A binder for this site on toxin YhaV, from Azospirillaceae, has to cover oily and charged surface at once. Aromatic and aliphatic side chains lie among acidic and basic ones, and shielding the first kind from water risks burying the second without a partner. All structures and binding outcomes here are computational estimates, and none has been measured.

Target sequence: MPNSPFDTRNGWRLFTHLTFKTVYDGLVADVDHLAAKNPTDYTSHPKAKLLARINTLILEEIPADPNHKDYRQSTKLGDQYKNWFRVKFLKNRFRLFFRFDSTSKIIIYCWVNDENSLRKEGAKSDPYMVFSKMLKSGNPPGKWDDLVRQVVGSD

Starting minibinder: ERRSLLSTILEKGSPEVRRVFLDVARRFVEATSSDISLKERKEILREILREAAAENPDDPDIRKLLATIARRAEQGQFLEFRFVKDYLEAQ

In silico complex, binder last:
Amino acid sequence: MPNSPFDTRNGWRLFTHLTFKTVYDGLVADVDHLAAKNPTDYTSHPKAKLLARINTLILEEIPADPNHKDYRQSTKLGDQYKNWFRVKFLKNRFRLFFRFDSTSKIIIYCWVNDENSLRKEGAKSDPYMVFSKMLKSGNPPGKWDDLVRQVVGSD
Amino acid sequence: ERRSLLSTILEKGSPEVRRVFLDVARRFVEATSSDISLKERKEILREILREAAAENPDDPDIRKLLATIARRAEQGQFLEFRFVKDYLEAQ
């Protein structure tokens, strides 16, 4: 039985890989904690702003046009990973990495950095360095067919 | 520690809190489609929460649950409601 998408937007079936879901769920838990301590002021916290922006990106902006030219990167992940897409957001400090396939109409969100891995060219914590290392380790897998198998499953 | 709201409610919620959560989630999934914008989803969920509060006026644990759901919706957090449908269908 194939897994269900978490949503369908503009005909795109939306999925997350575990590498995205781990970061996402941690961020949700952190924001829940902040809101419990400060119900009226937590929205000014960087983590709450990050979560709100991620939700808008994954549910609305990316599915509106995942092939948008601004989402294309070149060789920052390495020459073998040119087909990976990413959105830059929150004053160019954050990256959300994803893949899609127009034939199957599937989008898979695979990773987003947090405040511990902000964009800093040359740093080991830089999002492109971190995600490139993840891809080289095979988690998430770099090839579309392997991604689909892990996330969507097969009939 | 870093557990979904669904997991927490199913493991630690009272029977009444669990019932209300599952009912809100079911009504939300049934009332929404892929064509409904994030803004419209927030509006639909607000109405469902208002109705649930009216149905359960004097339970402080249910009030806390509904407030948590409302706050998450304002952050655009709707992912767990889809998984409630899958959970219920797997029963």
């Amino acid at each position: 039985m194939p897994n269900s998408p978490f949503d369908t937007r503009n005909g795109w079936r939306l999925f997350t890989h575990l590498t995205f879901k781990t970061v996402y769920d941690g961020l949700v838990a952190d924001v829940d904690h902040l809101a419990a301590k400060n119900p009226t002021d937590y929205t000014s916290h960087p983590k709450a702003k990050l979560l709100a922006r991620i939700n808008t990106l994954i549910l609305e902006e990316i599915p509106a046009d995942p092939n948008h030219k601004d989402y294309r990167q070149s060789t920052k992940l390495g020459d073998q990973y040119k087909n990976w897409f990413r959105v830059k957001f929150l004053k160019n400090r954050f990256r959300l990495f994803f893949r899609f396939d127009s034939t199957s109409k599937i989008i898979i969100y695979c990773w987003v950095n947090d405040e511990n891995s902000l964009r800093k060219e040359g740093a080991k914590s830089d999002p492109y360095m971190v995600f490139s290392k993840m891809l080289k380790s095979g988690n998430p897998p770099g090839k579309w067919d392997d991604l689909v198998r892990q996330v969507v499953g097969s009939d | 520690e870093r557990r979904s709201l669904l997991s927490t409610i199913l493991e630690k919620g009272s029977p009444e809190v669990r019932r209300v959560f599952l009912d809100v989630a079911r009504r939300f999934v049934e009332a929404t489609s892929s064509d409904i914008s994030l803004k419209e989803r927030k509006e639909i969920l607000r109405e469902i929460l208002r109705e649930a509060a009216a149905e359960n006026p004097d339970d402080p644990d249910i009030r806390k649950l509904l407030a948590t759901i409302a706050r998450r919706a304002e952050q655009g957090q709707f992912l767990e409601f889809r998984f409630v449908k899958d959970y219920l269908e797997a029963q």

The starting design spans the target's strand residues F6 to R9 and a helical surface that includes Y24, D32 and N55. Each candidate makes replacements in the template, the best binder so far, and is compared with it.

## Candidate 1: L79E

The binder's L79, in helix 5, rests against target F6 and Y24. With glutamate there, predicted binding is reduced. No reliable bound structure emerges, but a charge probably sits poorly against these aromatic rings. The template keeps leucine.

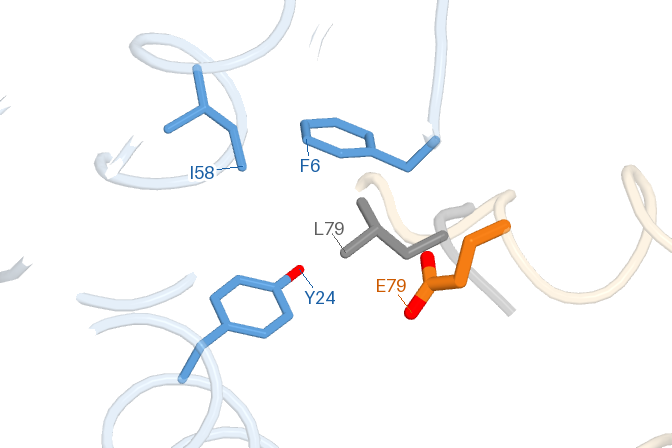
L79E near target F6, Y24 and I58, with the old side chain gray, the new one orange and target residues blue. Dashes in these pictures mark polar contacts in a single prediction; the text counts only contacts that most of the models share.

## Candidate 2: D86H

D86, further along helix 5, only grazes target S4. Histidine is predicted to diminish binding and is not kept. The model cannot place this candidate with confidence, and so faint an original contact does not explain the loss.

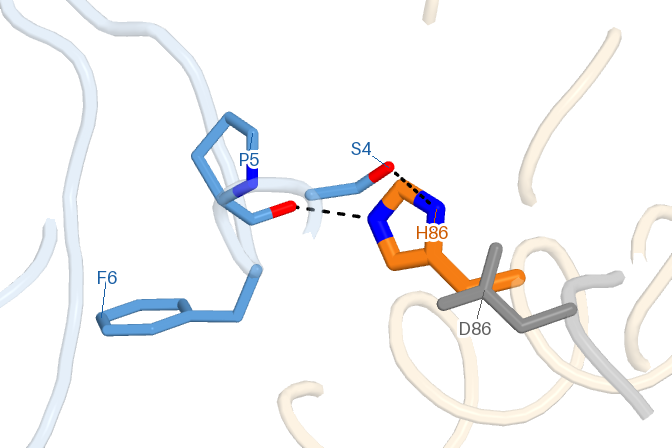
D86H beside target S4, P5 and F6.

## Candidate 3: R2F, R72T, F83Y

The binder's R2 lies against target A29 and forms a salt bridge with D30. R72, in helix 4, pairs with target D32, and F83, in helix 5, touches target F6. Predicted affinity falls, so the template stands. The bound arrangement is uncertain. Removing two positive charges facing aspartates may contribute, but the three effects cannot be separated.

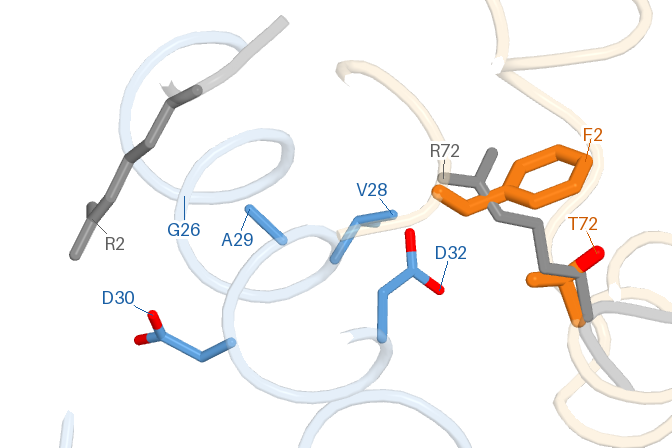
R2F and R72T laid onto the template's pose, near target A29, D30 and D32.

## Candidate 4: R82I

R82, in helix 5, leans on target F6. With isoleucine, predicted binding is essentially unchanged, and the template keeps arginine. I82 makes no consistent contact, and the salt bridge from binder R2 to target D30 also disappears. Neither interaction seems essential here.

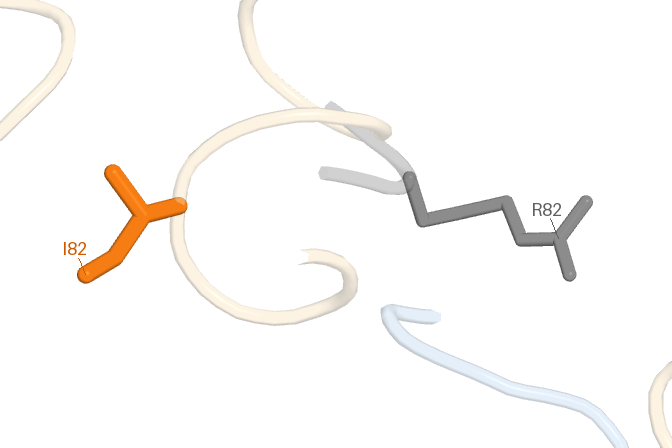
R82I with the old binder laid onto the new pose, and no target residue close enough to draw.

## Candidate 5: D35E

The binder's loop residue D35 has no lasting contact with the target. With glutamate, predicted binding is improved. E35 keeps the charge, extends one carbon further and just brushes target N10. The extra reach may help, though so light a touch is a thin explanation. This candidate becomes the template.

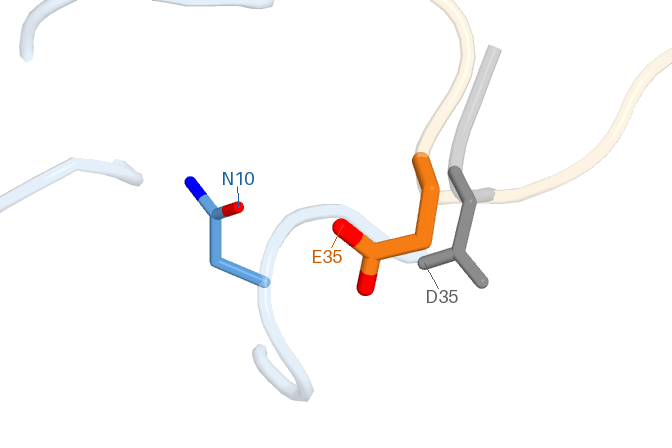
D35E beside target N10.

## Candidate 6: R2K

R2, near the binder's N terminus, still meets target A29 and pairs with D30. The lysine candidate is less likely to bind, by the model, and is set aside. It has no dependable pose. Since lysine keeps the charge and phenylalanine was also in a losing candidate, arginine's particular shape may matter. The salt bridge alone is a doubtful explanation, because candidate 4 loses it at no evident cost.

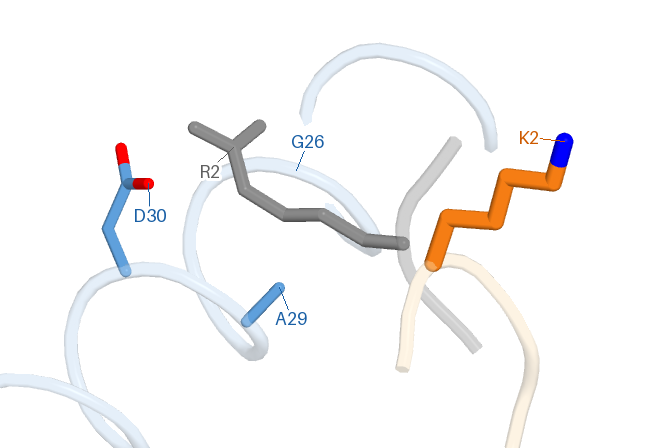
R2K near target G26, A29 and D30.

## Candidate 7: K39Y

K39, in binder helix 3, makes no persistent target contact. Tyrosine is predicted to diminish binding sharply, so lysine stays. The model finds no convincing complex, and the contacts offer no reason for the drop.

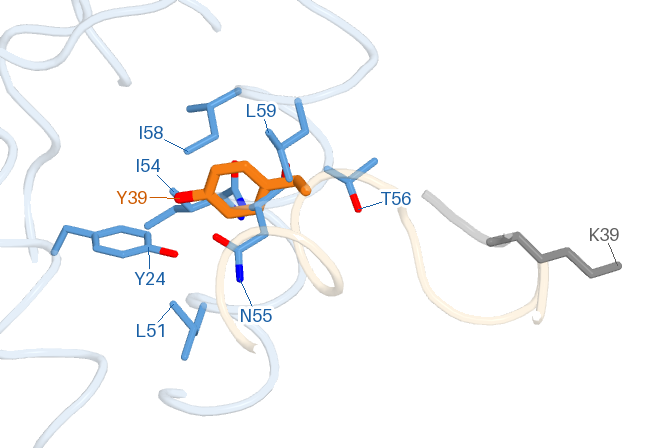
K39Y laid onto the template's pose, near target N55, T56, I58 and L59.

## Candidate 8: R2Y, I36E, L79W

Binder R2 contacts target A29 and D30, loop residue I36 makes a backbone hydrogen bond to target R9, and L79 meets target F6 and Y24. Predicted affinity falls steeply, and none of the replacements is kept. No trustworthy pose results. Tryptophan may be too bulky for leucine's place, but either other replacement could be responsible.

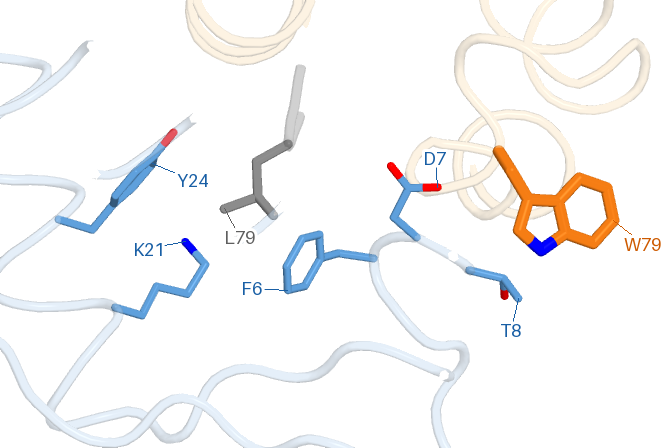
L79W laid onto the template's pose, near target F6, K21 and Y24.

## Candidate 9: R41H, G76T, L79F

R41, in binder helix 3, forms a salt bridge with target D7 while lying near the like-charged R9. Loop residue G76 hydrogen bonds through the backbone to target N55, and L79 sits against target F6 and Y24. Predicted binding is greatly reduced, leaving the template as it is. The docking is unresolved. Mostly neutral histidine could weaken the salt bridge, threonine could strain a glycine turn, or phenylalanine could crowd its neighbors.

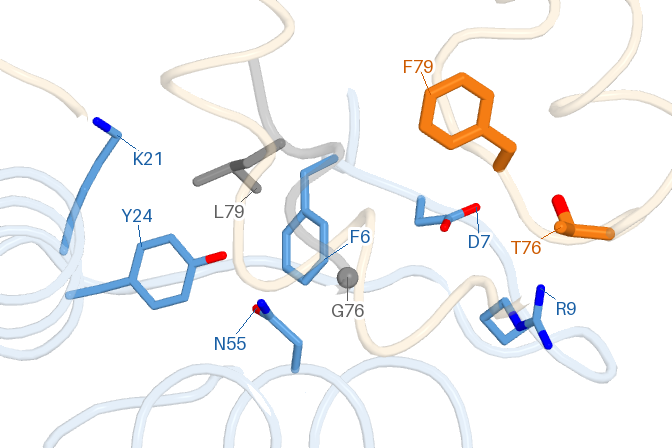
L79F and G76T laid onto the template's pose, near target F6, Y24 and N55.

## Candidate 10: L38Y

L38, in binder helix 3, nestles against target L59 and E60 and makes a backbone hydrogen bond to E60. With tyrosine, the design is much less likely to bind, by the model, and leucine is retained. No well-defined complex is predicted. Leucine's compact, nonpolar shape may suit this spot better than a long, polar-tipped ring.

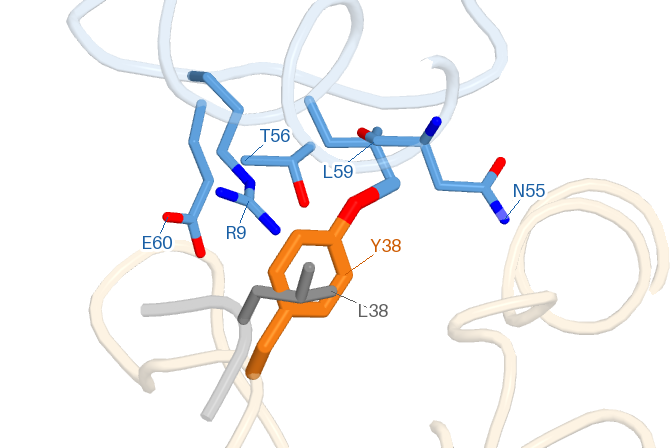
L38Y near target T56, L59 and E60.

## Candidate 11: E1Q, R72Y, Q77T

Binder E1 has no regular target contact, R72 pairs with target D32, and loop residue Q77 now lies against target V28. Together, the replacements are predicted to boost binding substantially.

Q1 lightly touches target T22 and D25. Y72 both hydrogen bonds to target D32 and packs against it, while T77 packs on target Y24 and hydrogen bonds to N55. Three further binder-to-target contacts appear: R41 with R9, F78 with L59, and L79 with T16. Side chains that combine a hydroxyl with nonpolar surface plausibly suit this mixed site, although no single replacement can be credited. All three enter the template.

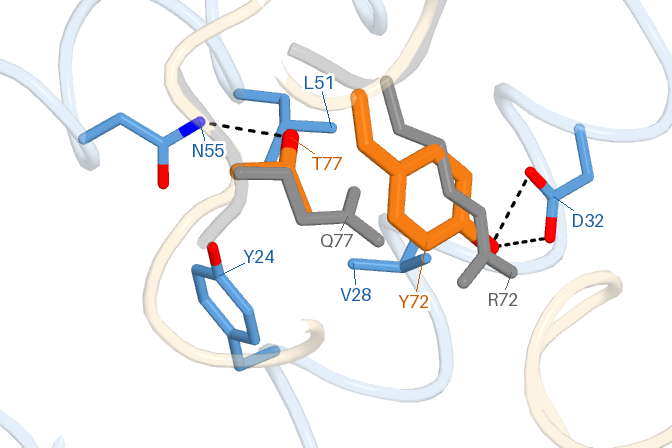
Q77T and R72Y among target Y24, V28, D32 and N55.

## Candidate 12: R41K

Binder R41 pairs with target D7 and now lies against R9, despite their shared charge. With lysine, predicted affinity holds about level, and arginine stays. K41 preserves the D7 salt bridge but loses both the packing and the close like-charge approach to R9, changes that may offset each other.

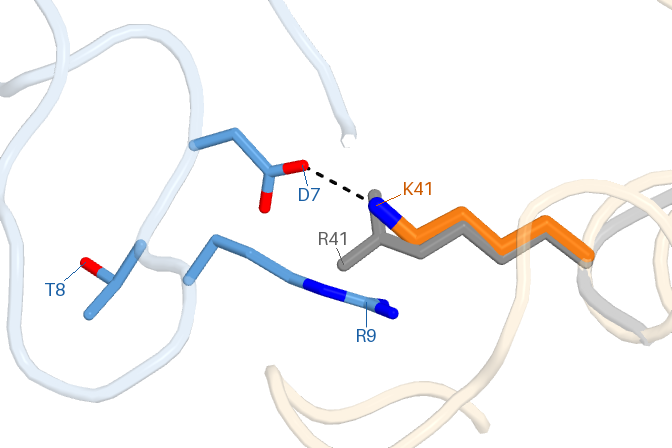
R41K beside target D7, T8 and R9.

## Candidate 13: L38T, E80G, R82Q

Binder L38 contacts target E60. E80, in helix 5, pairs with target K21 near the like-charged D25, and R82 touches target F6 and hydrogen bonds to its backbone. Predicted binding is strongly reduced, and the candidate is dropped.

T38 hydrogen bonds to target R9 and E60, G80 loses contact, and Q82 keeps only the packing on F6. Binder Y72 gains target V28, but I36 loses its bond to target R9 and F83 leaves target K21. Lost packing at 38, the missing salt bridge and glycine's weak helix preference could all contribute.

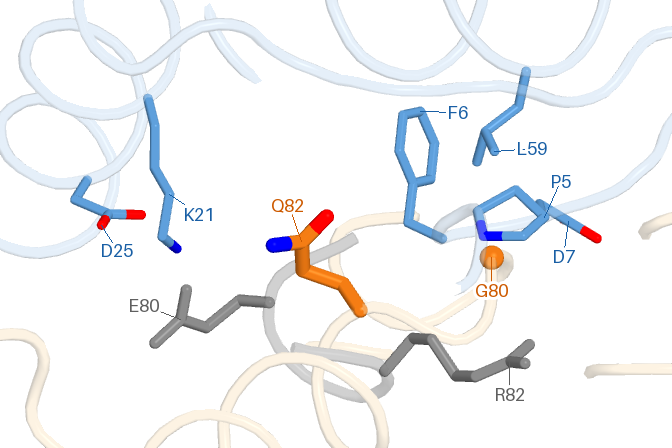
R82Q and E80G near target F6, K21 and D25.

## Candidate 14: L38Y, Q75V, R82K

Binder L38 meets target E60, and R82 meets target F6. Q75, in helix 4, rests on target Y42 and makes a backbone hydrogen bond to N55. Predicted affinity falls a long way, so the template remains.

Y38 contacts target L59 and E60, V75 trades target Y42 for V31 and L51 while keeping the N55 bond, and K82 touches F6 without the hydrogen bond. Binder R71 stops packing on target D32, and L79 loses target T16 and I58. L38Y is already unfavorable alone, so the other two replacements cannot be judged.

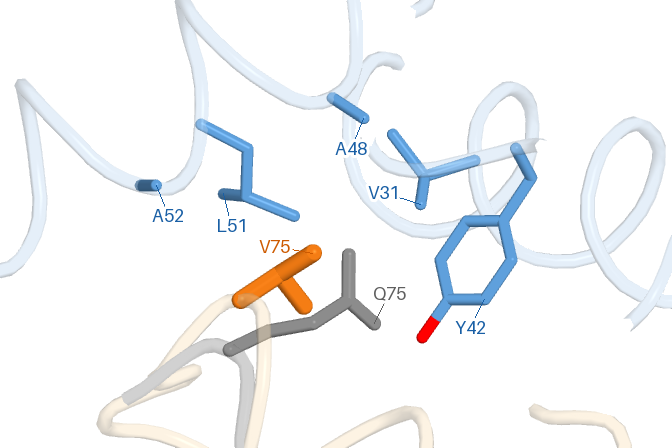
Q75V among target V31, Y42 and L51.

## Candidate 15: R3V, Y72W, Q75H

Binder R3 skims target A29, Y72 bonds to and packs on target D32, and Q75 contacts target Y42 and N55. This set is predicted to diminish binding markedly and is not adopted.

V3 has no stable contact. W72 still hydrogen bonds to target D32 but packs on V28, and H75 adds a hydrogen bond to target Y42. Binder L5 loses its backbone bond to target D32, and L79 gains target K21 but loses T16 and I58. The new rings may shift the binder, so local gains come at a cost elsewhere.

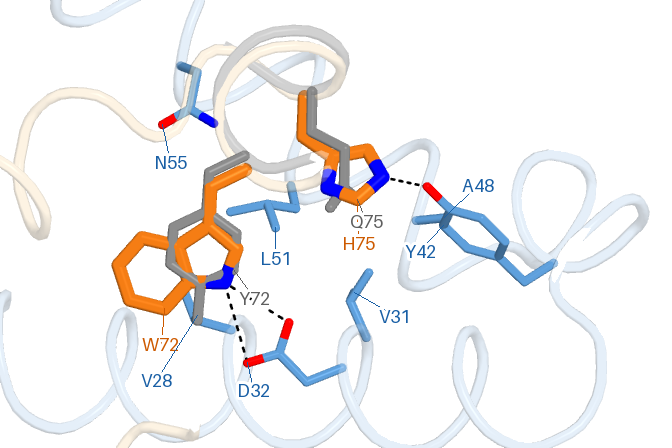
Q75H and Y72W near target V28, D32, Y42 and N55.

## What the target asks of a binder

The best design is candidate 11, carrying E1Q, D35E, R72Y and Q77T. Its interface is modeled with confidence, and its predicted binding is much improved over the start.

Its sequence: QRRSLLSTILEKGSPEVRRVFLDVARRFVEATSSEISLKERKEILREILREAAAENPDDPDIRKLLATIARYAEQGTFLEFRFVKDYLEAQ

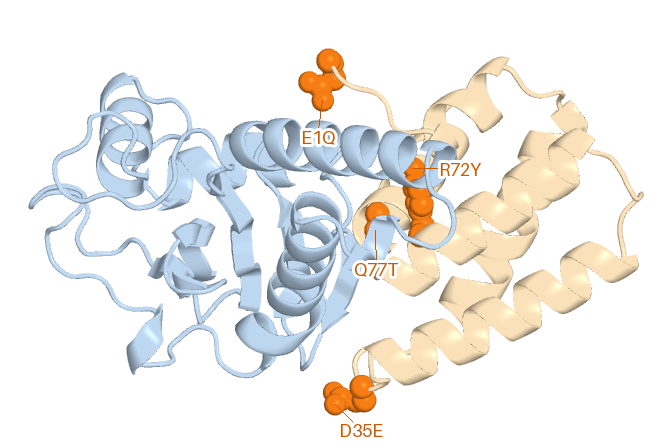
The final complex, with the target pale blue, the binder pale orange and side chains that differ from the start as orange spheres.

The predictions favor leucine at binder position 79, against target F6, T16, Y24 and I58, and at 38, against target E60. They also favor Y72 at target D32 and T77 between target Y24 and N55, though these arrive together with Q1. Backbone hydrogen bonds from binder positions 5, 36, 38, 75 and 76 help locate the interface.

Among charged binder positions, arginine is preferred over lysine at 2, either serves at 41 opposite target D7, and glutamate is preferred over aspartate at 35. R71 and E80 pair with target D32 and K21, but neither is tested alone. Position 82 tolerates isoleucine in the starting design.

The predictions argue against glutamate at 79, tyrosine at 38 or 39, and histidine at 86. Aromatic rings at 79 and replacements at 75 appear only in unfavorable combinations, so the case against them is less certain.